# Mutating a helical minibinder against a DUF930 protein

The target is a DUF930 domain-containing protein from Starkeya sp. ORNL1, and the sequence used may be one domain of it. The binding site is mostly helical, bordered by loops and a short strand, and mixes nonpolar with charged side chains.

Target sequence: MIRPSVMLSARNLASASSRQARLAMRTLSDDTRIEQLCGLEAMEQVHAWRHELQPDRLVAYAMGEPKTITGGIEADGAAFRNHSSWYRIRFRCELTPDREKVATFAFAVGDPIPRDEWEEHGLPAVH

Starting binder sequence: MDLKEIKERLKAIIKELAEVSDDVDEDLEEMVEDADGGDIFEILAALDRIIKRELSKPGLSKKDRKKLRKIKRELFDLVQFALRDALYGDDDD

Here is the predicted structure of the unmutated complex.
């Protein structure tokens, strides 16, 4: 797994222009906030890893439900969309104690998911 | 700031949820119509709470549980879309 030292979603959420997103995160339940923050981090880290990838959706439960861990989640069956294609991704994500931002993140990008498997995993071909 | 798309998807989720939950306030669709960006997240959070409460009820039928899980995933996707729009969409024009 790749283990970045900089949490990109936390940095983006800290900016003054992200006030609405920060307030929104506070309204979400803890489990929803964890999944949403970890998904945002995954998409940012994939892009940072390979700039030609521009993920715009992350589905943590595509090929199995994520597992709850202390302070976060571990997703072994997640997928992200890059343009019109879906890719496998595994990640482990932990939040700060106050559950407001990602503290640690580790991930591995897998193979593209064949198009004939998308419907089985609930992966839409379009938005 | 694609508030129109968010509102349309939100109204659809409200209609689906109302078929399996009595906790959906009849005023919710009007609240969506009049909502600004901040209101949208309050409504999304409220729906998330309703779905979780319904999924935790004893005696929930298999059919209703399956429908609620589908709605939960649709709501999750919409929340992600709205958050990304709030984070990245306004360095726009």
């Amino acid at each position: 797994m790749i283990r970045p030292s900089v949490m990109l979603s936390a940095r983006n959420l800290a900016s003054a222009s992200s006030r609405q997103a920060r307030l929104a995160m506070r309204t979400l339940s803890d489990d929803t906030r964890i999944e949403q923050l970890c998904g945002l981090e995954a998409m940012e880290q994939v892009h940072a890893w390979r700039h030609e990838l521009q993920p715009d959706r992350l589905v943590a439960y595509a090929m199995g439900e994520p597992k709850t861990i202390t302070g976060g989640i571990e997703a072994d069956g997640a997928a992200f969309r890059n343009h019109s294609s879906w890719y496998r991704i595994r990640f482990r994500c932990e939040l700060t104690p106050d559950r407001e931002k990602v503290a640690t993140f580790a991930f591995a990008v897998g193979d593209p998911i064949p198009r004939d498997e998308w419907e089985e995993h609930g992966l839409p071909a379009v938005h | 700031m694609d508030l129109k798309e968010i509102k349309e998807r939100l109204k659809a989720i409200i209609k689906e949820l109302a078929e399996v939950s009595d906790d959906v306030d009849e005023d919710l669709e009007e609240m969506v119509e009049d909502a600004d960006g901040g209101d949208i997240f309050e409504i999304l959070a409220a729906l998330d709470r309703i779905i979780k409460r319904e999924l935790s009820k004893p005696g929930l039928s298999k059919k209703d549980r399956k429908k609620l899980r589908k709605i939960k995933r649709e709501l999750f996707d919409l929340v992600q879309f709205a958050l990304r729009d709030a984070l990245y969409g306004d360095d726009d024009d």

The 93-residue binder meets the site through its third and fourth helices. All structures and effects on binding are computed predictions, not measurements. Mutations always refer to the binder, and each variant is made from and compared with the working design, the best so far.

## 1. R73H

Binder R73, in helix 4, rests against target Y61 and forms a salt bridge with E65. Assuming the binder acquires R73H, the complex is predicted to be about as stable as before. Histidine keeps the Y61 contact but loses the salt bridge, which appears dispensable here. The starting sequence remains the working design.

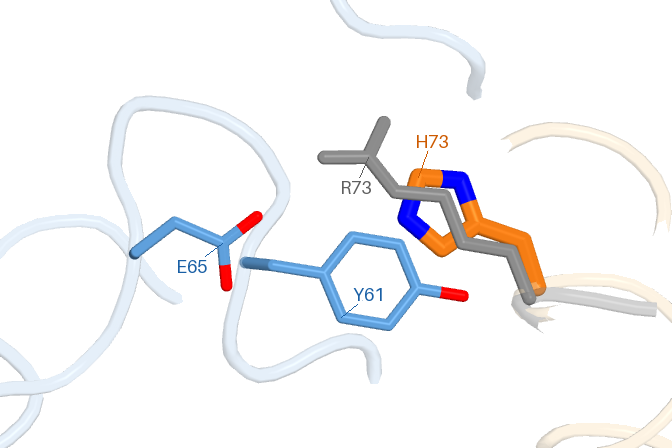
R73H beside target Y61 and E65, with the old side chain gray, the new one orange and target residues blue. Only one of the repeated predictions is pictured each time, with dashes for its possible hydrogen bonds; the text goes by what most predictions agree on, which may be fewer bonds.

## 2. R84E, A86V and Y88W

In helix 4, R84 lies against target L40, M43 and D56 and hydrogen-bonds to the backbone of P55 and D56. A86 touches target A21, and Y88 hydrogen-bonds to E44. The takeaway for these mutations is that predicted binding deteriorates sharply, so they are dropped.

V86 still touches A21, and W88 meets M43 and E44 without the hydrogen bond, while E84 only grazes D56 and R57. Glutamate cannot donate hydrogen bonds to backbone carbonyls and may be repelled by D56, although its effect is not isolated.

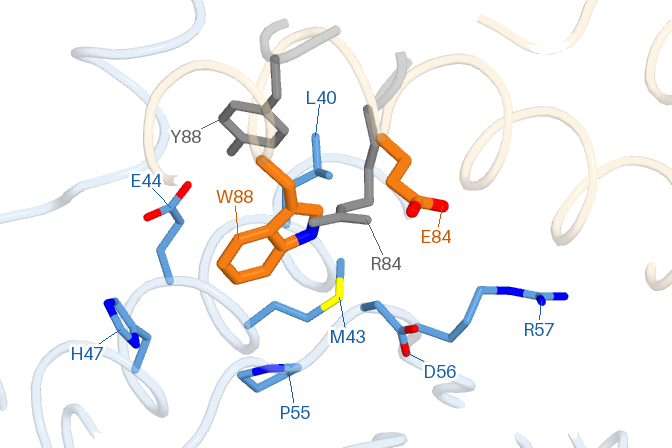
R84E and Y88W with target L40, M43, E44, H47, P55, D56 and R57.

## 3. K52A

K52, in helix 3, hydrogen-bonds to target S29 and T32 and pairs with D31. Following K52A, the complex shows improved predicted binding, and the mutation enters the working design.

Alanine hardly reaches S29, but binder D48 gains a hydrogen bond to the S29 backbone and closer contact with T32, and binder R49 bonds to the T27 backbone. Removing the long lysine may let helix 3 settle more favorably.

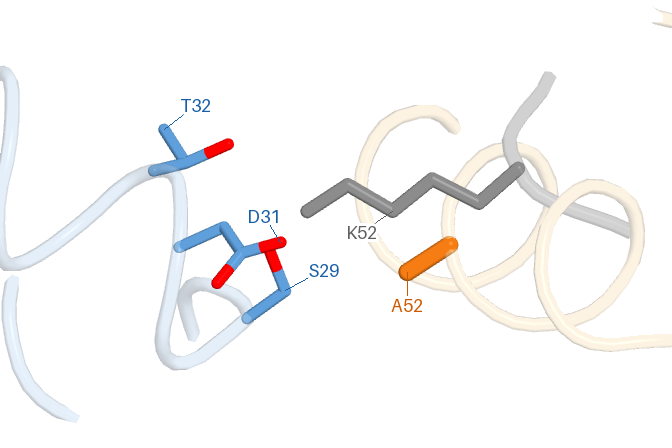
K52A with target S29, D31 and T32.

## 4. R73H in the K52A background

R73 now forms salt bridges with target E35 and E65, and meets Y61 through side-chain contact and a backbone hydrogen bond. With R73H, the complex is expected to be about as stable as before. Histidine retains both Y61 interactions and hydrogen-bonds to E65, which may offset the lost salt bridges. The working design is unchanged.

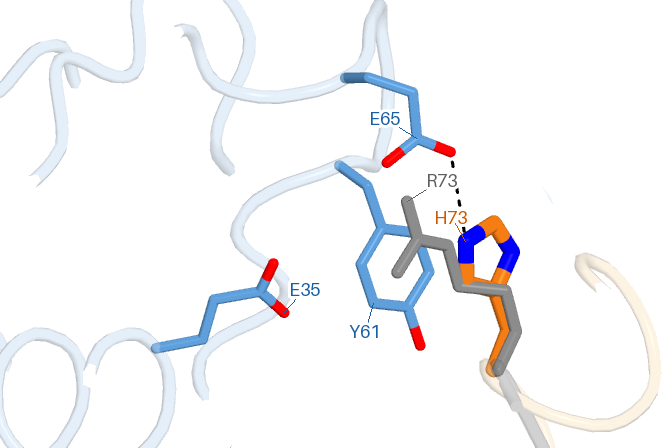
R73H with target E35, Y61 and E65.

## 5. A45F, V79T and L83V

A45, in helix 3, touches target T27. In helix 4, V79 contacts L28 and Q36, and L83 contacts A21, M25 and Q36. The takeaway here is that predicted binding improves, and all three mutations are carried forward.

F45 spreads across target A24, T27 and L28, T79 keeps the valine's partners, and V83 sits against M25 and L40. Covering a largely nonpolar patch with an aromatic ring is a plausible source of the gain, but the mutations share the credit.

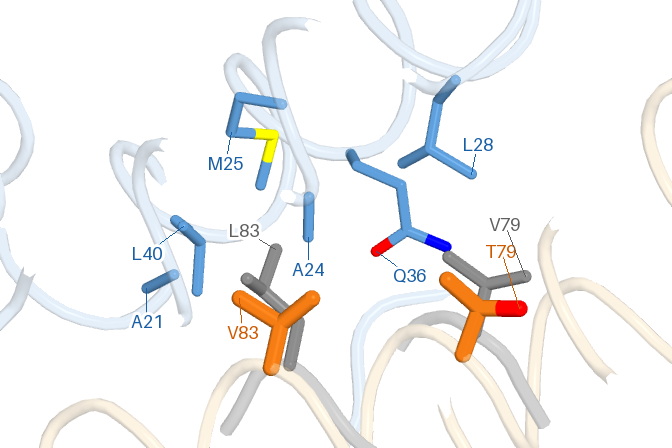
L83V and V79T with target A21, A24, M25, L28, Q36 and L40.

## 6. A52E, D77T and R84F

A52 just brushes target S29, and D77 forms a salt bridge with R57. R84 contacts L40, M43 and D56 and bonds to the P55 backbone. Following these mutations, predicted binding is severely impaired, and the variant is discarded.

No reliable bound arrangement emerges, so new contacts cannot be read. Losing the charged groups at 77 and 84, or placing an acid near target D31, could each contribute.

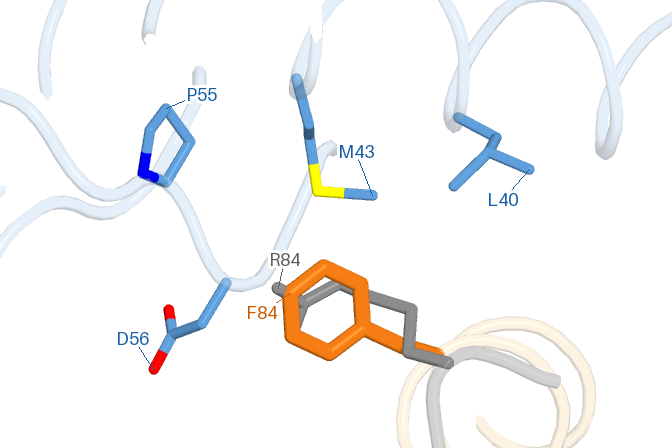
R84F with target L40, M43, P55 and D56.

## 7. F45L, D48V and R73I

F45 covers target A24, T27 and L28. D48 touches L28 and hydrogen-bonds to S29 and T32, while R73 meets Y61 and E65. Assuming the binder acquires all three mutations, the complex is predicted to be far less stable, so none is kept.

The binder's placement is too uncertain to assign contacts. Valine cannot reproduce the side-chain hydrogen bonds of D48, which is one possible cause among the three changes.

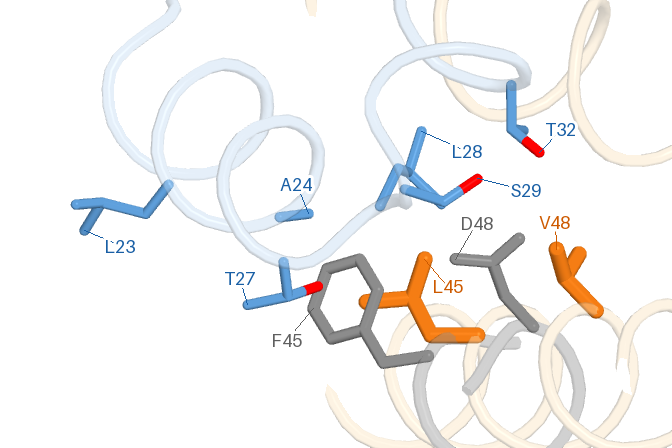
F45L and D48V with target L23, A24, T27, L28, S29 and T32.

## 8. Q80M

Q80, in helix 4, lies against target M43 and hydrogen-bonds to the backbone of L58. The takeaway for Q80M is that predicted binding deteriorates greatly, and glutamine stays.

Methionine contacts Q36, G39 and M43 but has no amide to bond with the target's strand. This single substitution suggests that the hydrogen bond is worth more than added nonpolar contact.

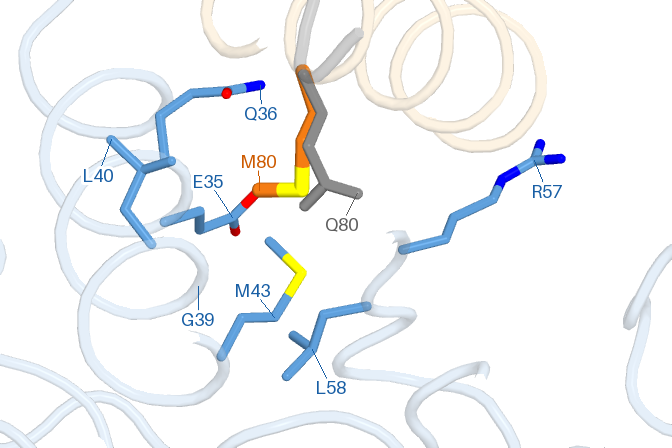
Q80M with target E35, Q36, G39, L40, M43, R57 and L58.

## 9. F45H

F45 lies over target A24, T27 and L28. Following F45H, the modelled complex shows strongly impaired binding, and phenylalanine is retained.

Histidine only skims T27 and L28. Binder D48 also loses its close contacts with L28 and T32 and its bond to the S29 backbone. The smaller, more polar ring probably suits this patch poorly and loosens the neighboring part of helix 3.

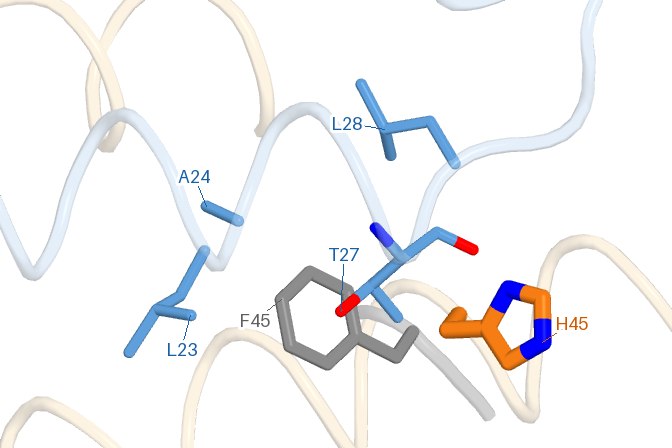
F45H with target L23, A24, T27 and L28.

## 10. F76R, D77G and D91N

In helix 4, F76 rests on target E35 and Q36, with its backbone hydrogen-bonded to Q36. D77 pairs with R57, and D91 has no persistent partner. With these mutations, the complex is expected to be much less stable, and the working design stands.

R76 forms salt bridges with E35 and E65 and touches Y61, while N91 remains unengaged. G77 gives up the R57 salt bridge, and glycine tends to destabilize helices. These costs may outweigh the new ion pairs, though arginine may itself be unfavorable.

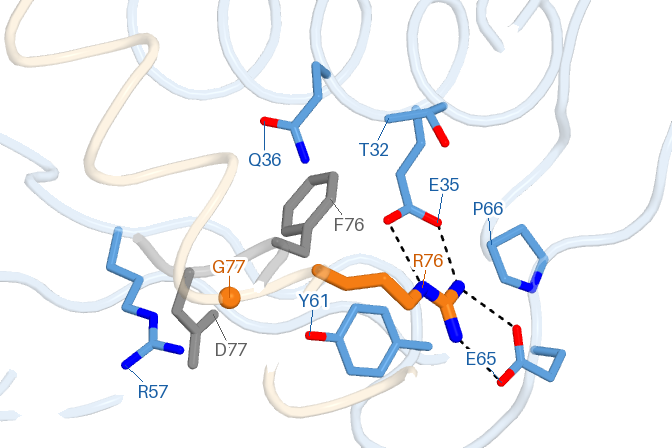
F76R and D77G with target T32, E35, Q36, R57, Y61, E65 and P66.

## 11. R9L, F41L and F76L

R9, in helix 1, makes no lasting contact with the target. F41, in helix 3, touches target Q20 and A24, and F76 touches E35 and Q36. The takeaway for this set is that predicted binding deteriorates, so it is set aside.

L9 stays off the interface, and L41 keeps the same partners. L76 shifts to T32 while retaining the backbone bond to Q36, and binder V83 loses target L40. The leucines may fill the interface less well than the rings, but no single cause is established.

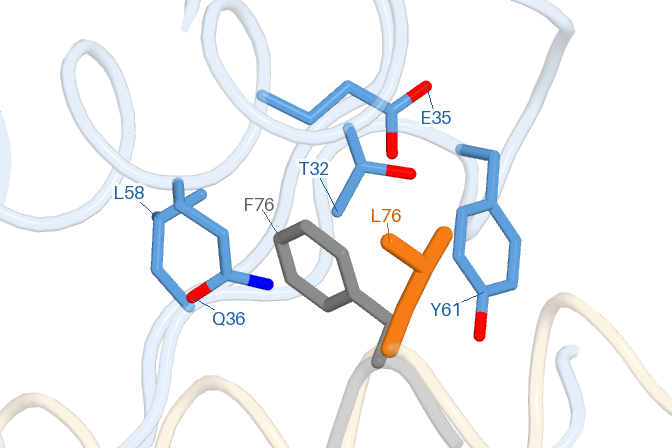
F76L with target T32, E35, Q36, L58 and Y61.

## 12. R73N

R73 contacts target Y61 and pairs with E65. Following R73N, predicted binding is heavily impaired, and the mutation is rejected.

Asparagine keeps only the Y61 contact, and in helix 3, binder F41, F45 and D48 all lose interactions. Histidine gave up the same salt bridge without penalty in earlier backgrounds, so the local contacts do not explain a drop this large.

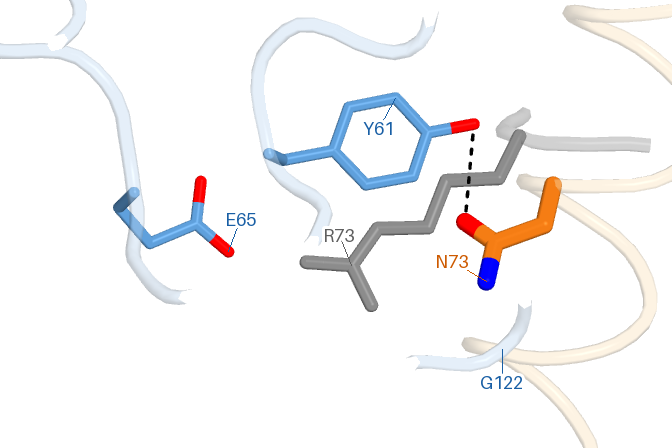
R73N with target Y61, E65 and G122.

## 13. R73H, F76Q and T79I

R73 meets target Y61 and E65, F76 meets E35 and Q36, and T79 meets L28 and Q36. Assuming the binder acquires these mutations, the complex is predicted to be more stable, and all three join the working design.

H73 hydrogen-bonds to E65 and, through its backbone, to Y61. Q76 keeps the E35 contact and the backbone bond to Q36, and I79 keeps the threonine's partners. Binder K72 gains a salt bridge with target D31, and D77 a hydrogen bond to Y61. Glutamine may suit its polar surroundings and isoleucine the nonpolar L28, but their contributions are not separated.

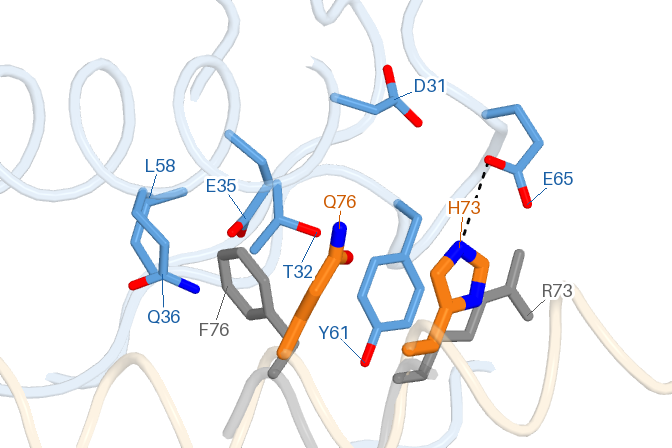
F76Q and R73H with target D31, T32, E35, Q36, L58, Y61 and E65.

## 14. I79V

I79 sits against target L28 and Q36. The takeaway for I79V is that predicted binding holds roughly steady. Valine reaches the same residues, suggesting that isoleucine's extra carbon adds little. The working design keeps I79.

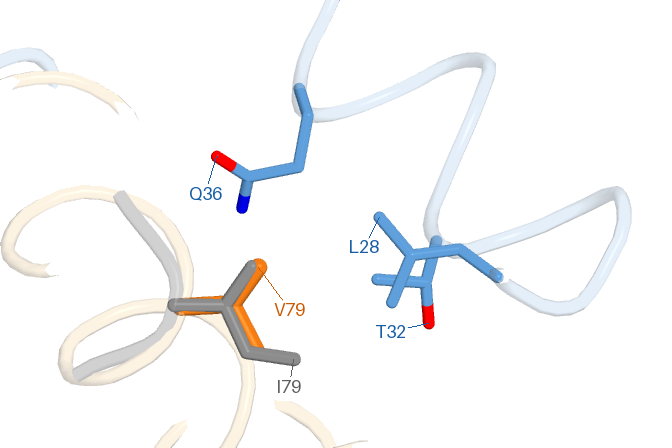
I79V with target L28, T32 and Q36.

## 15. D77N, I79A and Y88N

D77 engages target R57 and Y61, I79 contacts L28 and Q36, and Y88 hydrogen-bonds to N12 and E44. Following these mutations, the complex shows greatly impaired predicted binding, and none is adopted.

The prediction yields no dependable binding geometry. Losing charge at 77, bulk at 79 and reach at 88 may weaken several parts of helix 4's interface at once.

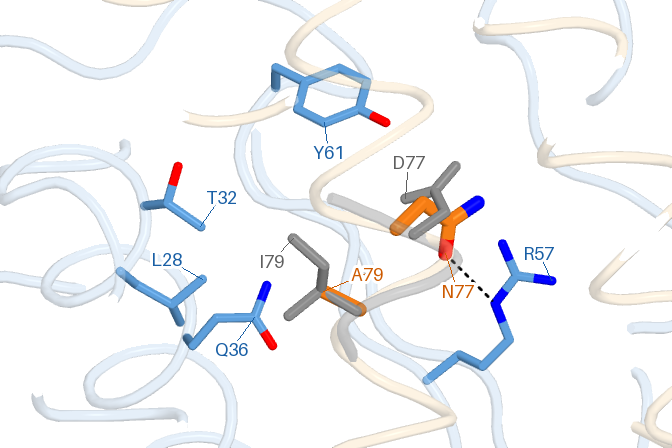
D77N and I79A with target L28, T32, Q36, R57 and Y61.

## 16. F45M, V83M and Y88H

F45 covers target A24, T27 and L28, V83 touches M25, and Y88 bonds to N12 and E44. With these mutations, the complex is expected to be far less stable, so the working design stands.

M45 loses T27, M83 extends to A21 and A24, and H88 makes no consistent contact. Binder R84 also loses M43 and its bond to the D56 backbone. Weaker anchoring toward the end of helix 4 may contribute, though no mutation is isolated.

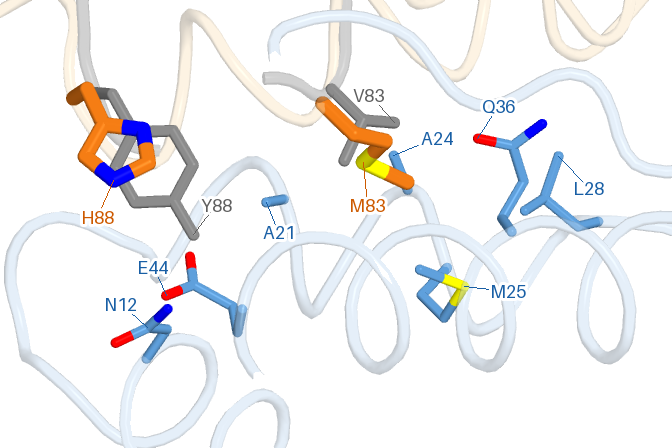
V83M and Y88H with target N12, A21, A24, M25, L28, Q36 and E44.

## 17. Q76R

Q76 touches target E35 and bonds through its backbone to Q36. The takeaway for Q76R is that predicted binding deteriorates, and glutamine is kept.

Arginine preserves these interactions and adds a salt bridge with E35 and a hydrogen bond to T32, so the contacts do not account for the decline. Confining and desolvating a long charged side chain may cost more than it returns.

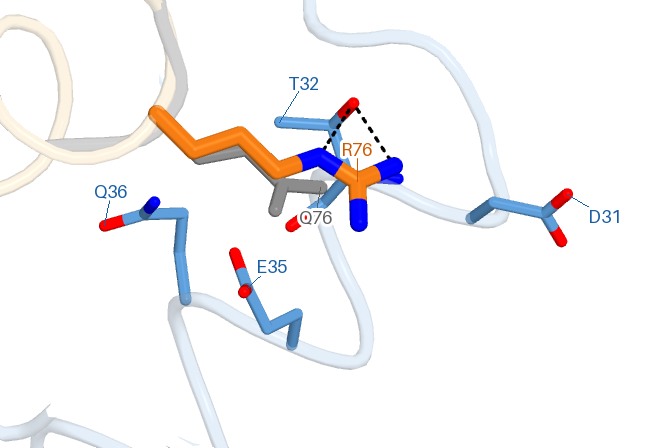
Q76R with target D31, T32, E35 and Q36.

## Final design

The best design is variant 13, which differs from the start by A45F, K52A, R73H, F76Q, V79I and L83V. Its predicted binding is far better than that of the starting design, and its interface is modelled with confidence.

Final binder sequence: MDLKEIKERLKAIIKELAEVSDDVDEDLEEMVEDADGGDIFEILFALDRIIARELSKPGLSKKDRKKLRKIKHELQDLIQFAVRDALYGDDDD

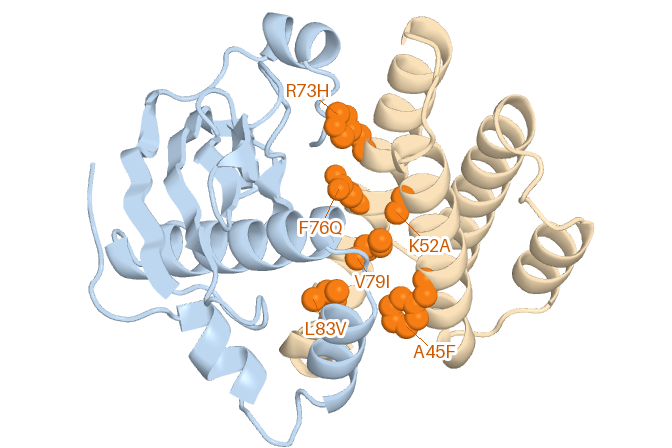
The whole final complex, with the target pale blue, the binder pale orange and side chains that differ from the start as orange spheres.

## What the target wants from a binder

On helix 3, the predictions favor phenylalanine at 45 over target A24, T27 and L28, and alanine rather than lysine at 52. Alongside them, F41 covers target Q20 and A24, and D48 hydrogen-bonds to S29 and T32.

On helix 4, they favor glutamine at 80 for the target's L58 backbone, histidine or arginine at 73 beside Y61 and E65, and glutamine at 76. Either isoleucine or valine suits position 79, and nonpolar V83 and L87 cover target M25, L13, A21 and L40. D77, R84 and Y88 make polar contacts with target R57, the P55–D56 backbone and E44, respectively. Every variant altering them is predicted to bind far worse, although each carries other mutations too.

Single substitutions argue against H45, N73, R76 and M80 in the binder. Additional salt bridges or nonpolar contacts do not reliably improve predicted binding, particularly when they replace a hydrogen bond to the target's backbone.